Target: NADP-dependent 3-hydroxy acid dehydrogenase YdfG, from Elysia

Target sequence: MMTSLHEDDWDKMVDVNCKGLLNGIGAVLGGMVERKKGHIVNISSDSGLKGFIGVSVYCGTKFFVEGVTESMRQEVAKHNVKVTTIQPGFVALDGPERAQKDPEAFALCSPPADLEVLQPENIAQAVLYAVSQPSFVAVNQMLVQPTGQPL

Starting binder, a 91-residue minibinder: GIRTQTYRFRLGDVSIEITIVIVEDDDDDDVQVSLIFRLEDDDYDIVINLSIDFNGDGDVRVRVSKSRPDNSVTVVLRQGDDEETVTFRVR

The predicted pose of the binder on its target:
């Protein structure tokens, strides 16, 4: 919750999710543009399309991803470089269930117990579809959610 | 910090170089990952960027494996008992 004022966590999330993304793009984009070929796939979230209670800063970083990706896609399209955003909904995690540092936020942002959530393979299939298209066809965005997820 | 690991595989007829770049904060809670898949015959790069919110302790470790039946590569990122898996299929 924003009212918990975990400011160090906010800084870290922006540094990793936003600045980290820019660093990753910066390392590869110039070469792709020079070669006139390549494909960048940014894994965002349905939280990059709308805000959800309990994960406000996380949503903000995903909106950052969406905005940067869309603007960049328009800039590099003339160089035959594809840019795709995948926006997953709830995805099952391997290993133990993650614990939120804020118990109130954890209770609000967890999937319903009876929801059949996505598996990592479902996201992998979306990525495969996007990267397998012929050069003149670009998948720009793909929102993938469990059927039972209403938002 | 920033860590980089590189792997090479033959997946059927395809030679692929996988570079994994991991950017993590001082206490390793949030991790940005870039998976750079170079299709060497085509000189074509596919880059997958994702962020992972780990809640374990210790260093983030990477394991890469391939599956010949479905011609895929699986990247597992682990911190303690927390694990995230990314699968990439070439064809």
């Amino acid at each position: 919750m924003m009212t918990s004022l975990h400011e160090d966590d906010w800084d870290k999330m922006v540094d990793v999710n936003c600045k980290g993304l820019l660093n990753g793009i910066g390392a590869v984009l110039g070469g792709m543009v020079e070669r006139k070929k390549g494909h960048i796939v940014n894994i965002s979230s349905d939280s990059g399309l709308k805000g959800f209670i309990g994960v406000s800063v996380y949503c903000g970083t995903k909106f950052f991803v969406e905005g940067v990706t869309e603007s960049m896609r328009q800039e590099v399209a003339k160089h035959n470089v594809k840019v795709t955003t995948i926006q997953p909904g709830f995805v099952a995690l391997d290993g133990p269930e993650r614990a939120q540092k804020d118990p109130e936020a954890f209770a609000l942002c967890s999937p319903p117990a009876d929801l059949e959530v996505l598996q990592p393979e479902n996201i992998a299939q979306a990525v495969l579809y996007a990267v397998s298209q012929p050069s003149f066809v670009a998948v720009n965005q793909m929102l993938v959610q469990p059927t039972g997820q209403p938002l | 910090g920033i860590r980089t690991q590189t792997y090479r595989f033959r997946l059927g007829d395809v030679s692929i170089e996988i570079t994994i770049v991991i950017v993590e904060d001082d206490d390793d809670d949030d991790v940005q990952v870039s998976l750079i898949f170079r299709l060497e015959d085509d000189d074509y790069d596919i880059v997958i960027n994702l962020s992972i919110d780990f809640n374990g302790d210790g260093d983030v470790r990477v394991r890469v494996s391939k599956s010949r039946p479905d011609n895929s590569v699986t990247v597992v990122l682990r911190q303690g008992d927390d694990e995230e898996t990314v699968t990439f299929r070439v064809r």

No laboratory binding measurements support the outcomes below; they are predictions, and the structures are computed models too.

## Round 1: Tyr44 and Asn49

The first round made two edits to the starting binder, Tyr44Phe and Asn49Leu. The pair was expected to reduce affinity greatly, so the starting binder remained the current lead. Both residues sit on the binder's strand 4. Tyr44 had packed against the target's Lys37, Gly38 and His39. Asn49 had packed on the target's Leu21, hydrogen-bonded with Asn42, and paired through its backbone with Val41 and Ile43. The edited complex could not be modelled with confidence, so no new contacts could be read. Leucine has no polar group to replace the bond to Asn42, which may have contributed, but the round could not separate the two edits.

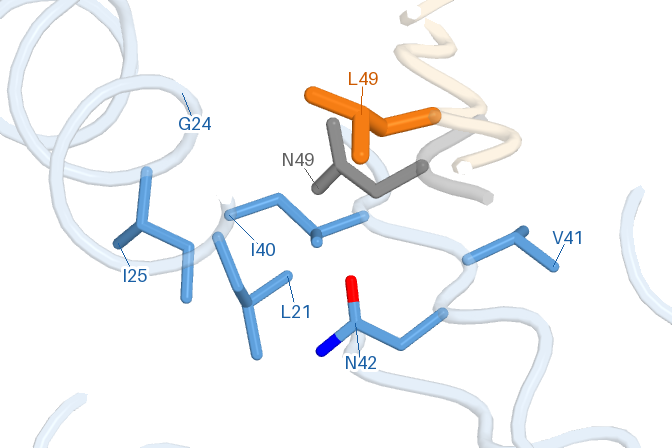
Asn49Leu laid onto the earlier design's pose, with the old side chain in gray, the new one in orange and the target's residues, including Leu21, Val41 and Asn42, in blue. Here and below, any dashes link polar atoms that lie close in one sampled model; the text follows the consensus of the predictions, so the two can differ.

## Round 2: Ile46, Ile52 and Arg89

Three edits were tried on the current lead: Ile46Met, Ile52Leu and Arg89Phe. By the model, the result was far less likely to bind, and the lead did not change. Ile46, on strand 4, had packed on the target's Val131. Ile52, further along that strand, had only grazed Arg98, while Arg89, in a loop, had lain against Leu128. No reliable placement emerged for the new side chains. Two of the edits swapped one hydrophobic residue for another, so the old contacts do not explain so large a drop.

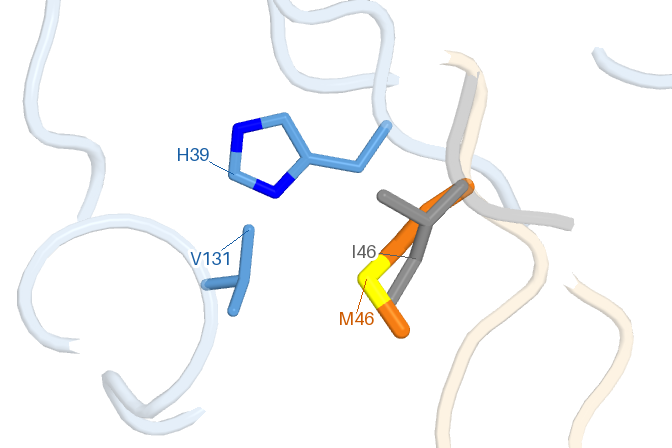
Ile46Met, drawn with the target's His39 and Val131.

## Round 3: Glu83

A single edit followed, Glu83Arg. It was predicted to bind about as well as the current lead, and was not carried forward. Glu83, on strand 7, had packed against the target's Asp94 even though both carry negative charge. Arg83 still packed there, now with an opposite charge, but the model showed no salt bridge. Elsewhere, the binder's Ser51 lost its hydrogen bond to the target's Lys62. The absence of a firm charge pair may be why relieving the repulsion brought no clear gain.

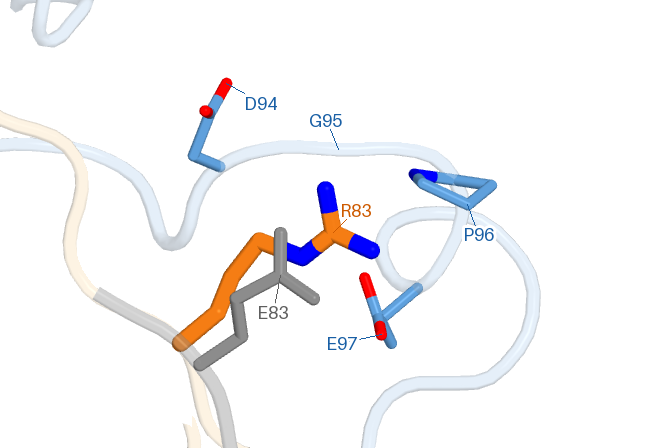
Glu83Arg, drawn with the target's Asp94, Gly95, Pro96 and Glu97.

## Round 4: Tyr44 and Asn49 again

The same two positions were edited differently, as Tyr44Trp and Asn49Met. This version was a far poorer predicted binder than the current lead, which stayed in place. The contacts at stake were those of the first round: Tyr44 against the target's Lys37, Gly38 and His39, and Asn49 with Leu21, Val41, Asn42 and Ile43. Again the model gave no dependable view of what replaced them. Methionine, like leucine, lacks the amide that asparagine offered to Asn42, a plausible part of the loss. Tryptophan kept an aromatic ring at position 44, but its own effect stayed hidden behind the second edit.

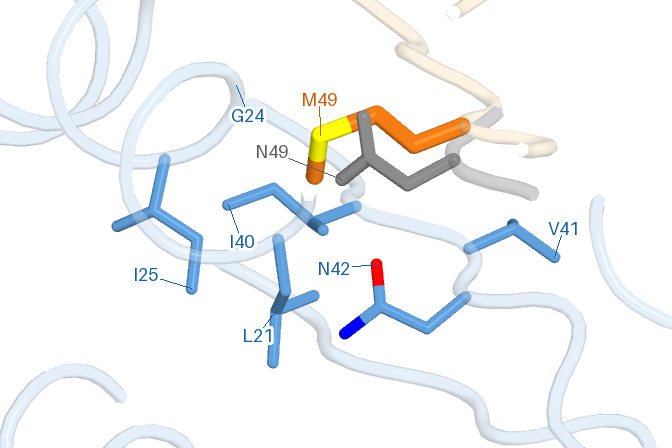
Asn49Met, drawn with the target's Leu21, Gly24, Ile25, Ile40, Val41 and Asn42.

## Round 5: Asp82

This round made one edit, Asp82Gln. It was expected to enhance affinity, and the edited binder became the current lead. Asp82, on strand 7, had made only light contact with the target's Pro96 and Arg98. Gln82 packed on Arg98, although Ser51 again lost its hydrogen bond to the target's Lys62. Glutamine is longer than aspartate, and that extra reach probably helped it to settle against Arg98.

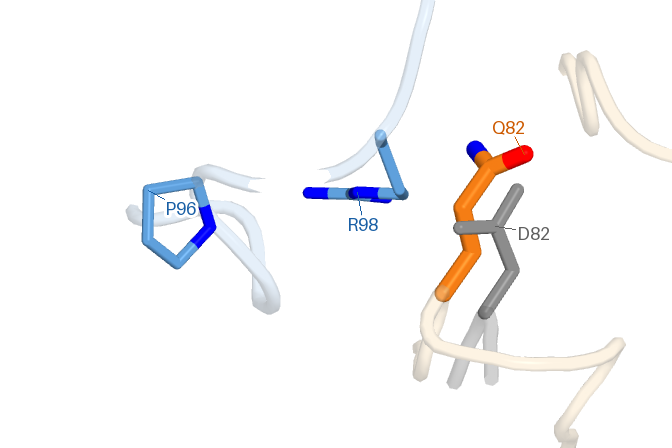
Asp82Gln, drawn with the target's Pro96 and Arg98.

## Round 6: Glu24 and Tyr44

With Gln82 in place, the next edits were Glu24Arg and Tyr44Ile. Together they were expected to make a much weaker binder, so the current lead was kept. Glu24, on strand 2, had no lasting contact with the target. Tyr44 still lay against the target's Lys37, Gly38 and His39. The new arrangement was too uncertain to interpret. Isoleucine is hydrophobic but has no aromatic ring, and losing that flat surface may have hurt, though the charge reversal at position 24 cannot be ruled out.

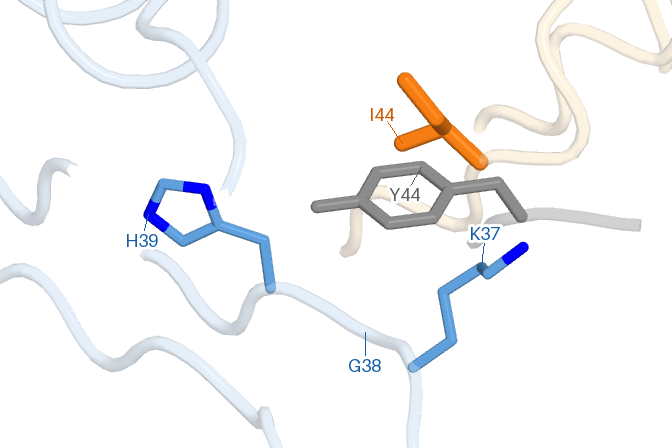
Tyr44Ile, drawn with the target's Lys37, Gly38 and His39.

## Round 7: Tyr44, Leu50 and Gln82

Tyr44Ile returned, this time with Leu50Phe and Gln82Glu. The model again rated the combination far less likely to bind, and the current lead stood. Besides Tyr44's contacts, the round put at risk Leu50, which packed from strand 4 onto the target's Ile43, and Gln82, which packed on Arg98. None of the three replacements could be placed confidently. Phenylalanine is bulkier than leucine and may have fitted poorly beside Ile43, but the blame cannot be divided among the edits.

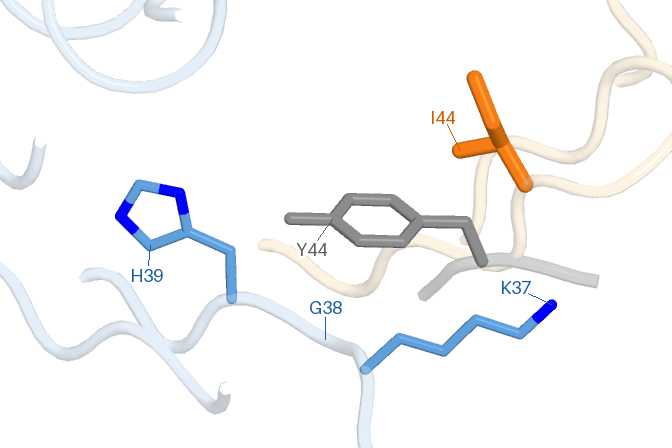
Tyr44Ile laid onto the earlier design's pose, with the target's Lys37, Gly38 and His39.

## Round 8: Ser34

Ser34Phe was tested alone. It was expected to reduce affinity sharply, and the current lead was unchanged. Ser34, on strand 3, had made slight contact with the target's Gly24. No trustworthy pose was found for the phenylalanine. Because nothing else was edited, the predicted loss belongs to this substitution, and the likeliest reason is size: a large ring replaced a very small side chain close to the target.

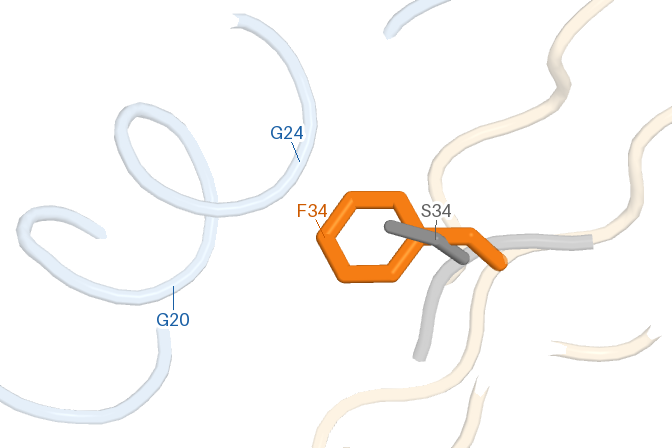
Ser34Phe, drawn with the target's Gly20 and Gly24.

## Round 9: Asp42 and Ile48

The edits here were Asp42Tyr and Ile48Lys. The outcome was a much poorer predicted binder, and the current lead was retained. Asp42, in the loop before strand 4, had used its backbone to hydrogen-bond with the target's Lys37. Ile48, on strand 4, had packed on Ile43. What the new residues did could not be resolved. Lysine brings a positive charge to a hydrophobic contact, which probably counted against it, though the tyrosine was not tested separately.

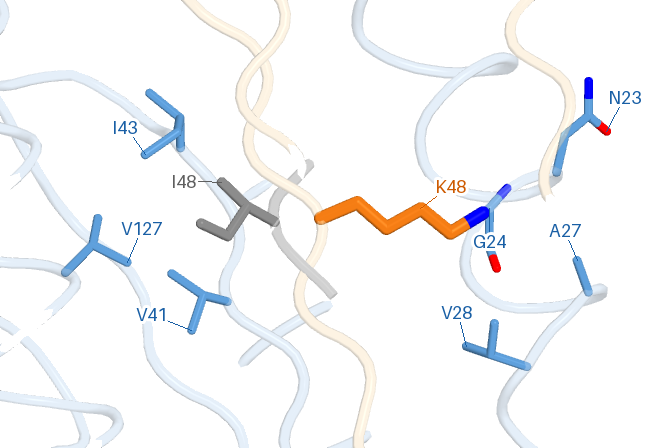
Ile48Lys, drawn with the target's Asn23, Gly24, Ala27, Val28, Val41, Ile43 and Val127.

## Round 10: Asp81 and Glu83

Next came Asp81Ser with Glu83Asp. The pair was predicted to leave affinity about the same, and neither edit was kept. Asp81, in the loop before strand 7, had lightly touched the target's Asp94 and Gly95. Glu83 lay near Asp94, like charge facing like. After the edits, neither position held a steady contact. Little seems to have been gained or lost because the original residues had contributed so little there.

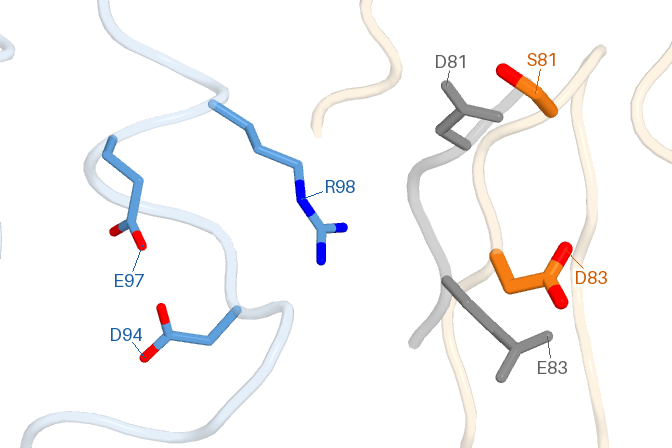
Asp81Ser and Glu83Asp, drawn with the target's Asp94, Glu97 and Arg98.

## Round 11: Val31, Asp43 and Asp81

Asp81Ser reappeared, now joined by Val31Met and Asp43Leu. This trio was expected to be a far weaker binder than the current lead, which carried on. Val31, on strand 3, had lightly touched the target's Val16. Asp43, at the start of strand 4, had sat near Arg35 and Lys37. The model offered no settled picture of the new contacts. Asp43Leu removed a negative charge beside two positive residues, a possible cause. Asp81Ser had been tolerated in the previous round, in different company.

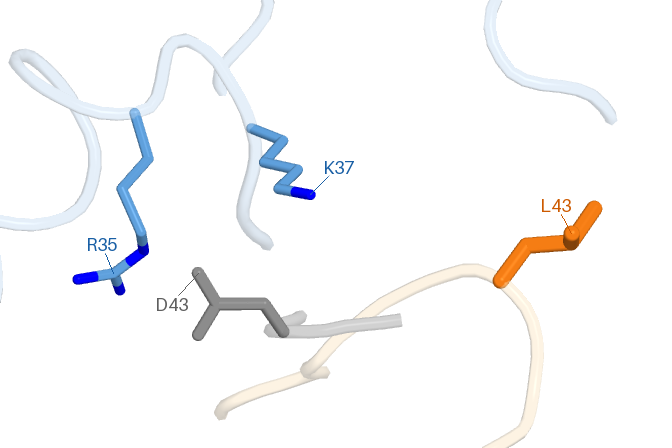
Asp43Leu laid onto the earlier design's pose, with the target's Arg35 and Lys37.

## Round 12: Gln32 and Asp45

This round combined Gln32Ile and Asp45His. By the model, the edited binder was much less likely to bind, so the current lead held. Gln32, on strand 3, had packed on the target's Gly20 and Leu21. Asp45, on strand 4, had formed a salt bridge with Arg35 and a backbone pairing with His39. The replacements' contacts could not be determined reliably. Histidine cannot supply the negative charge that Arg35 had been paired with, which may explain part of the loss. Gln32Ile remained an untested share of it.

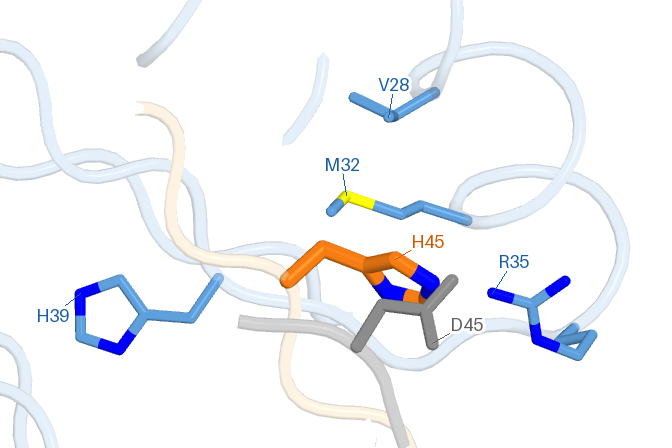
Asp45His, drawn with the target's Val28, Met32, Arg35 and His39.

## Round 13: Asp29 and Asn55

Two edits were made, Asp29Asn and Asn55Pro. The result was a better predicted binder, and both edits entered the current lead. Asp29, on strand 3, had been close to the target's Asp9, another negative charge; Asn29 made no steady contact. Asn55, in a loop, had only brushed Ala99, whereas Pro55 packed on Arg98. Other contacts shifted as well. The binder's Val23 now packed on the target's Val16, and Asp25 took over from Asp27 the salt bridge with Lys12. Asp27 ended up near Asp9, and Asn49 no longer packed on Asn42. Easing the repulsion at Asp9 may have helped, but the gain belongs to the pair.

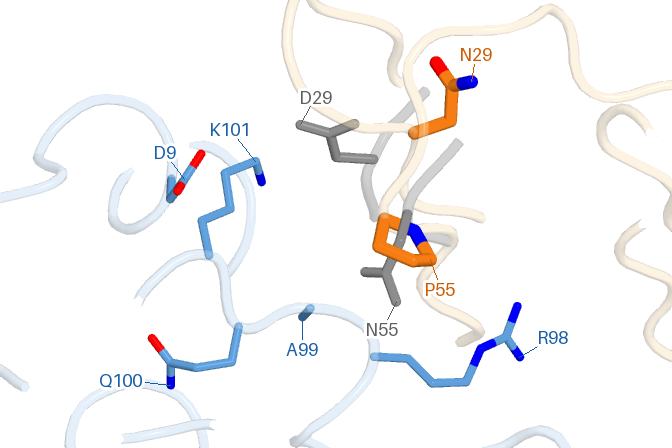
Asn55Pro and Asp29Asn, drawn with the target's Asp9, Arg98, Ala99, Gln100 and Lys101.

## Round 14: Ser34 again

Ser34Phe was tried once more, on a lead that now carried Asn29, Pro55 and Gln82. It was again expected to weaken binding greatly, and the current lead remained. The serine still lay lightly against the target's Gly24, and once more the phenylalanine had no confident placement. The changes made elsewhere had not created tolerance for a large ring here, in keeping with the earlier inference about size.

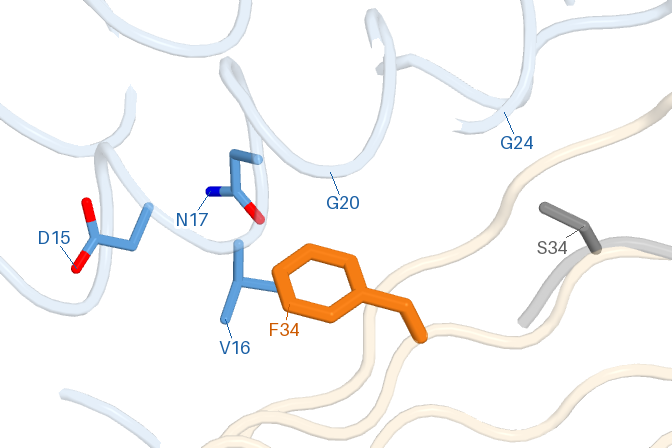
Ser34Phe laid onto the earlier design's pose, with the target's Asp15, Val16, Asn17, Gly20 and Gly24.

## Round 15: Asp28, Glu83 and Glu84

The edits were Asp28Arg, Glu83Arg and Glu84Phe. Together they were expected to make a stronger binder, and all three were carried into the lead. Asp28, on strand 3, had formed a salt bridge with the target's Lys101 while lying near Asp9; Arg28 only skimmed Asp9 and Met13. On strand 7, Glu83 had held no steady contact, but Arg83 formed a salt bridge and a backbone pairing with Asp94. Glu84 gave up a salt bridge with Arg98, and Phe84 packed on Leu93 and Pro120 instead. Nearby, Gln82's side chain gained a hydrogen bond to the backbone of Pro96, and Val86 packed on Pro120, while Pro55 lost its packing on Arg98. The new hydrophobic and charge contacts plausibly outweighed those lost, but no single edit can claim the gain.

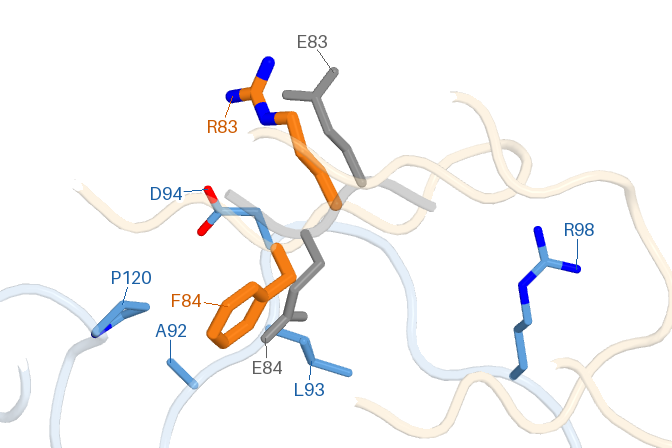
Glu84Phe and Glu83Arg, drawn with the target's Ala92, Leu93, Asp94, Arg98 and Pro120.

## What this target wants from a binder

The best design was the lead from the last round, carrying Arg28, Asn29, Pro55, Gln82, Arg83 and Phe84. It was a far better predicted binder than the starting design.

Final binder: GIRTQTYRFRLGDVSIEITIVIVEDDDRNDVQVSLIFRLEDDDYDIVINLSIDFPGDGDVRVRVSKSRPDNSVTVVLRQGDQRFTVTFRVR

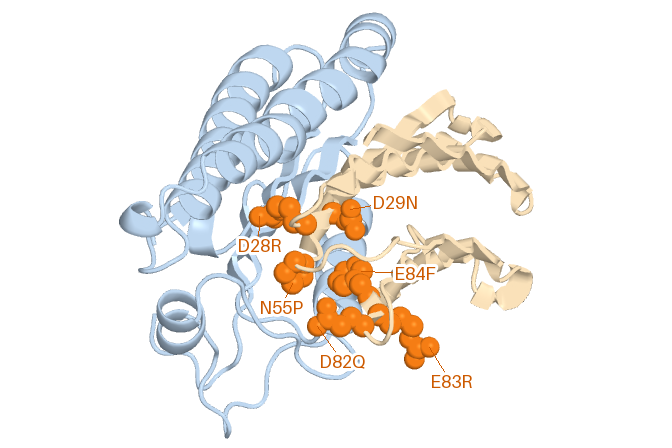
The whole final complex, with the target in pale blue, the binder in pale orange and the side chains that differ from the start shown as orange spheres.

The predictions favor a binder whose strand 4 runs along the target's His39 to Ile43, pairing backbone to backbone. On that strand, Ile46, Val47, Ile48 and Leu50 meet a hydrophobic surface that includes the target's Val28, Met32, Ile43, Val127 and Val131. Hydrophobic side chains suit these positions, yet even similar replacements came with large predicted losses, always in combination with other edits. Asn49 is best kept for its hydrogen bond to Asn42, and Tyr44 for its packing around Lys37 to His39. Neither was ever tested alone, so both lessons stay tentative.

Charge should be matched locally. An acid at position 45 suits the target's Arg35, and acids at 25 and 27 can pair with Lys12 and Lys101. Extra negative charge near Asp9 looks less useful, as the changes at 28 and 29 hint. Facing Asp94, arginine at 83 is a reasonable choice, though it made no clear difference alone and formed its salt bridge only in the later combination.

Around the target's loop from Leu93 to Arg98 and nearby Pro120, the predictions favor Gln82, the clearest single gain, together with a hydrophobic ring at 84. The clearest warning concerns position 34, beside Gly24: keep it small, since phenylalanine there was predicted to be very damaging both times it was tried alone.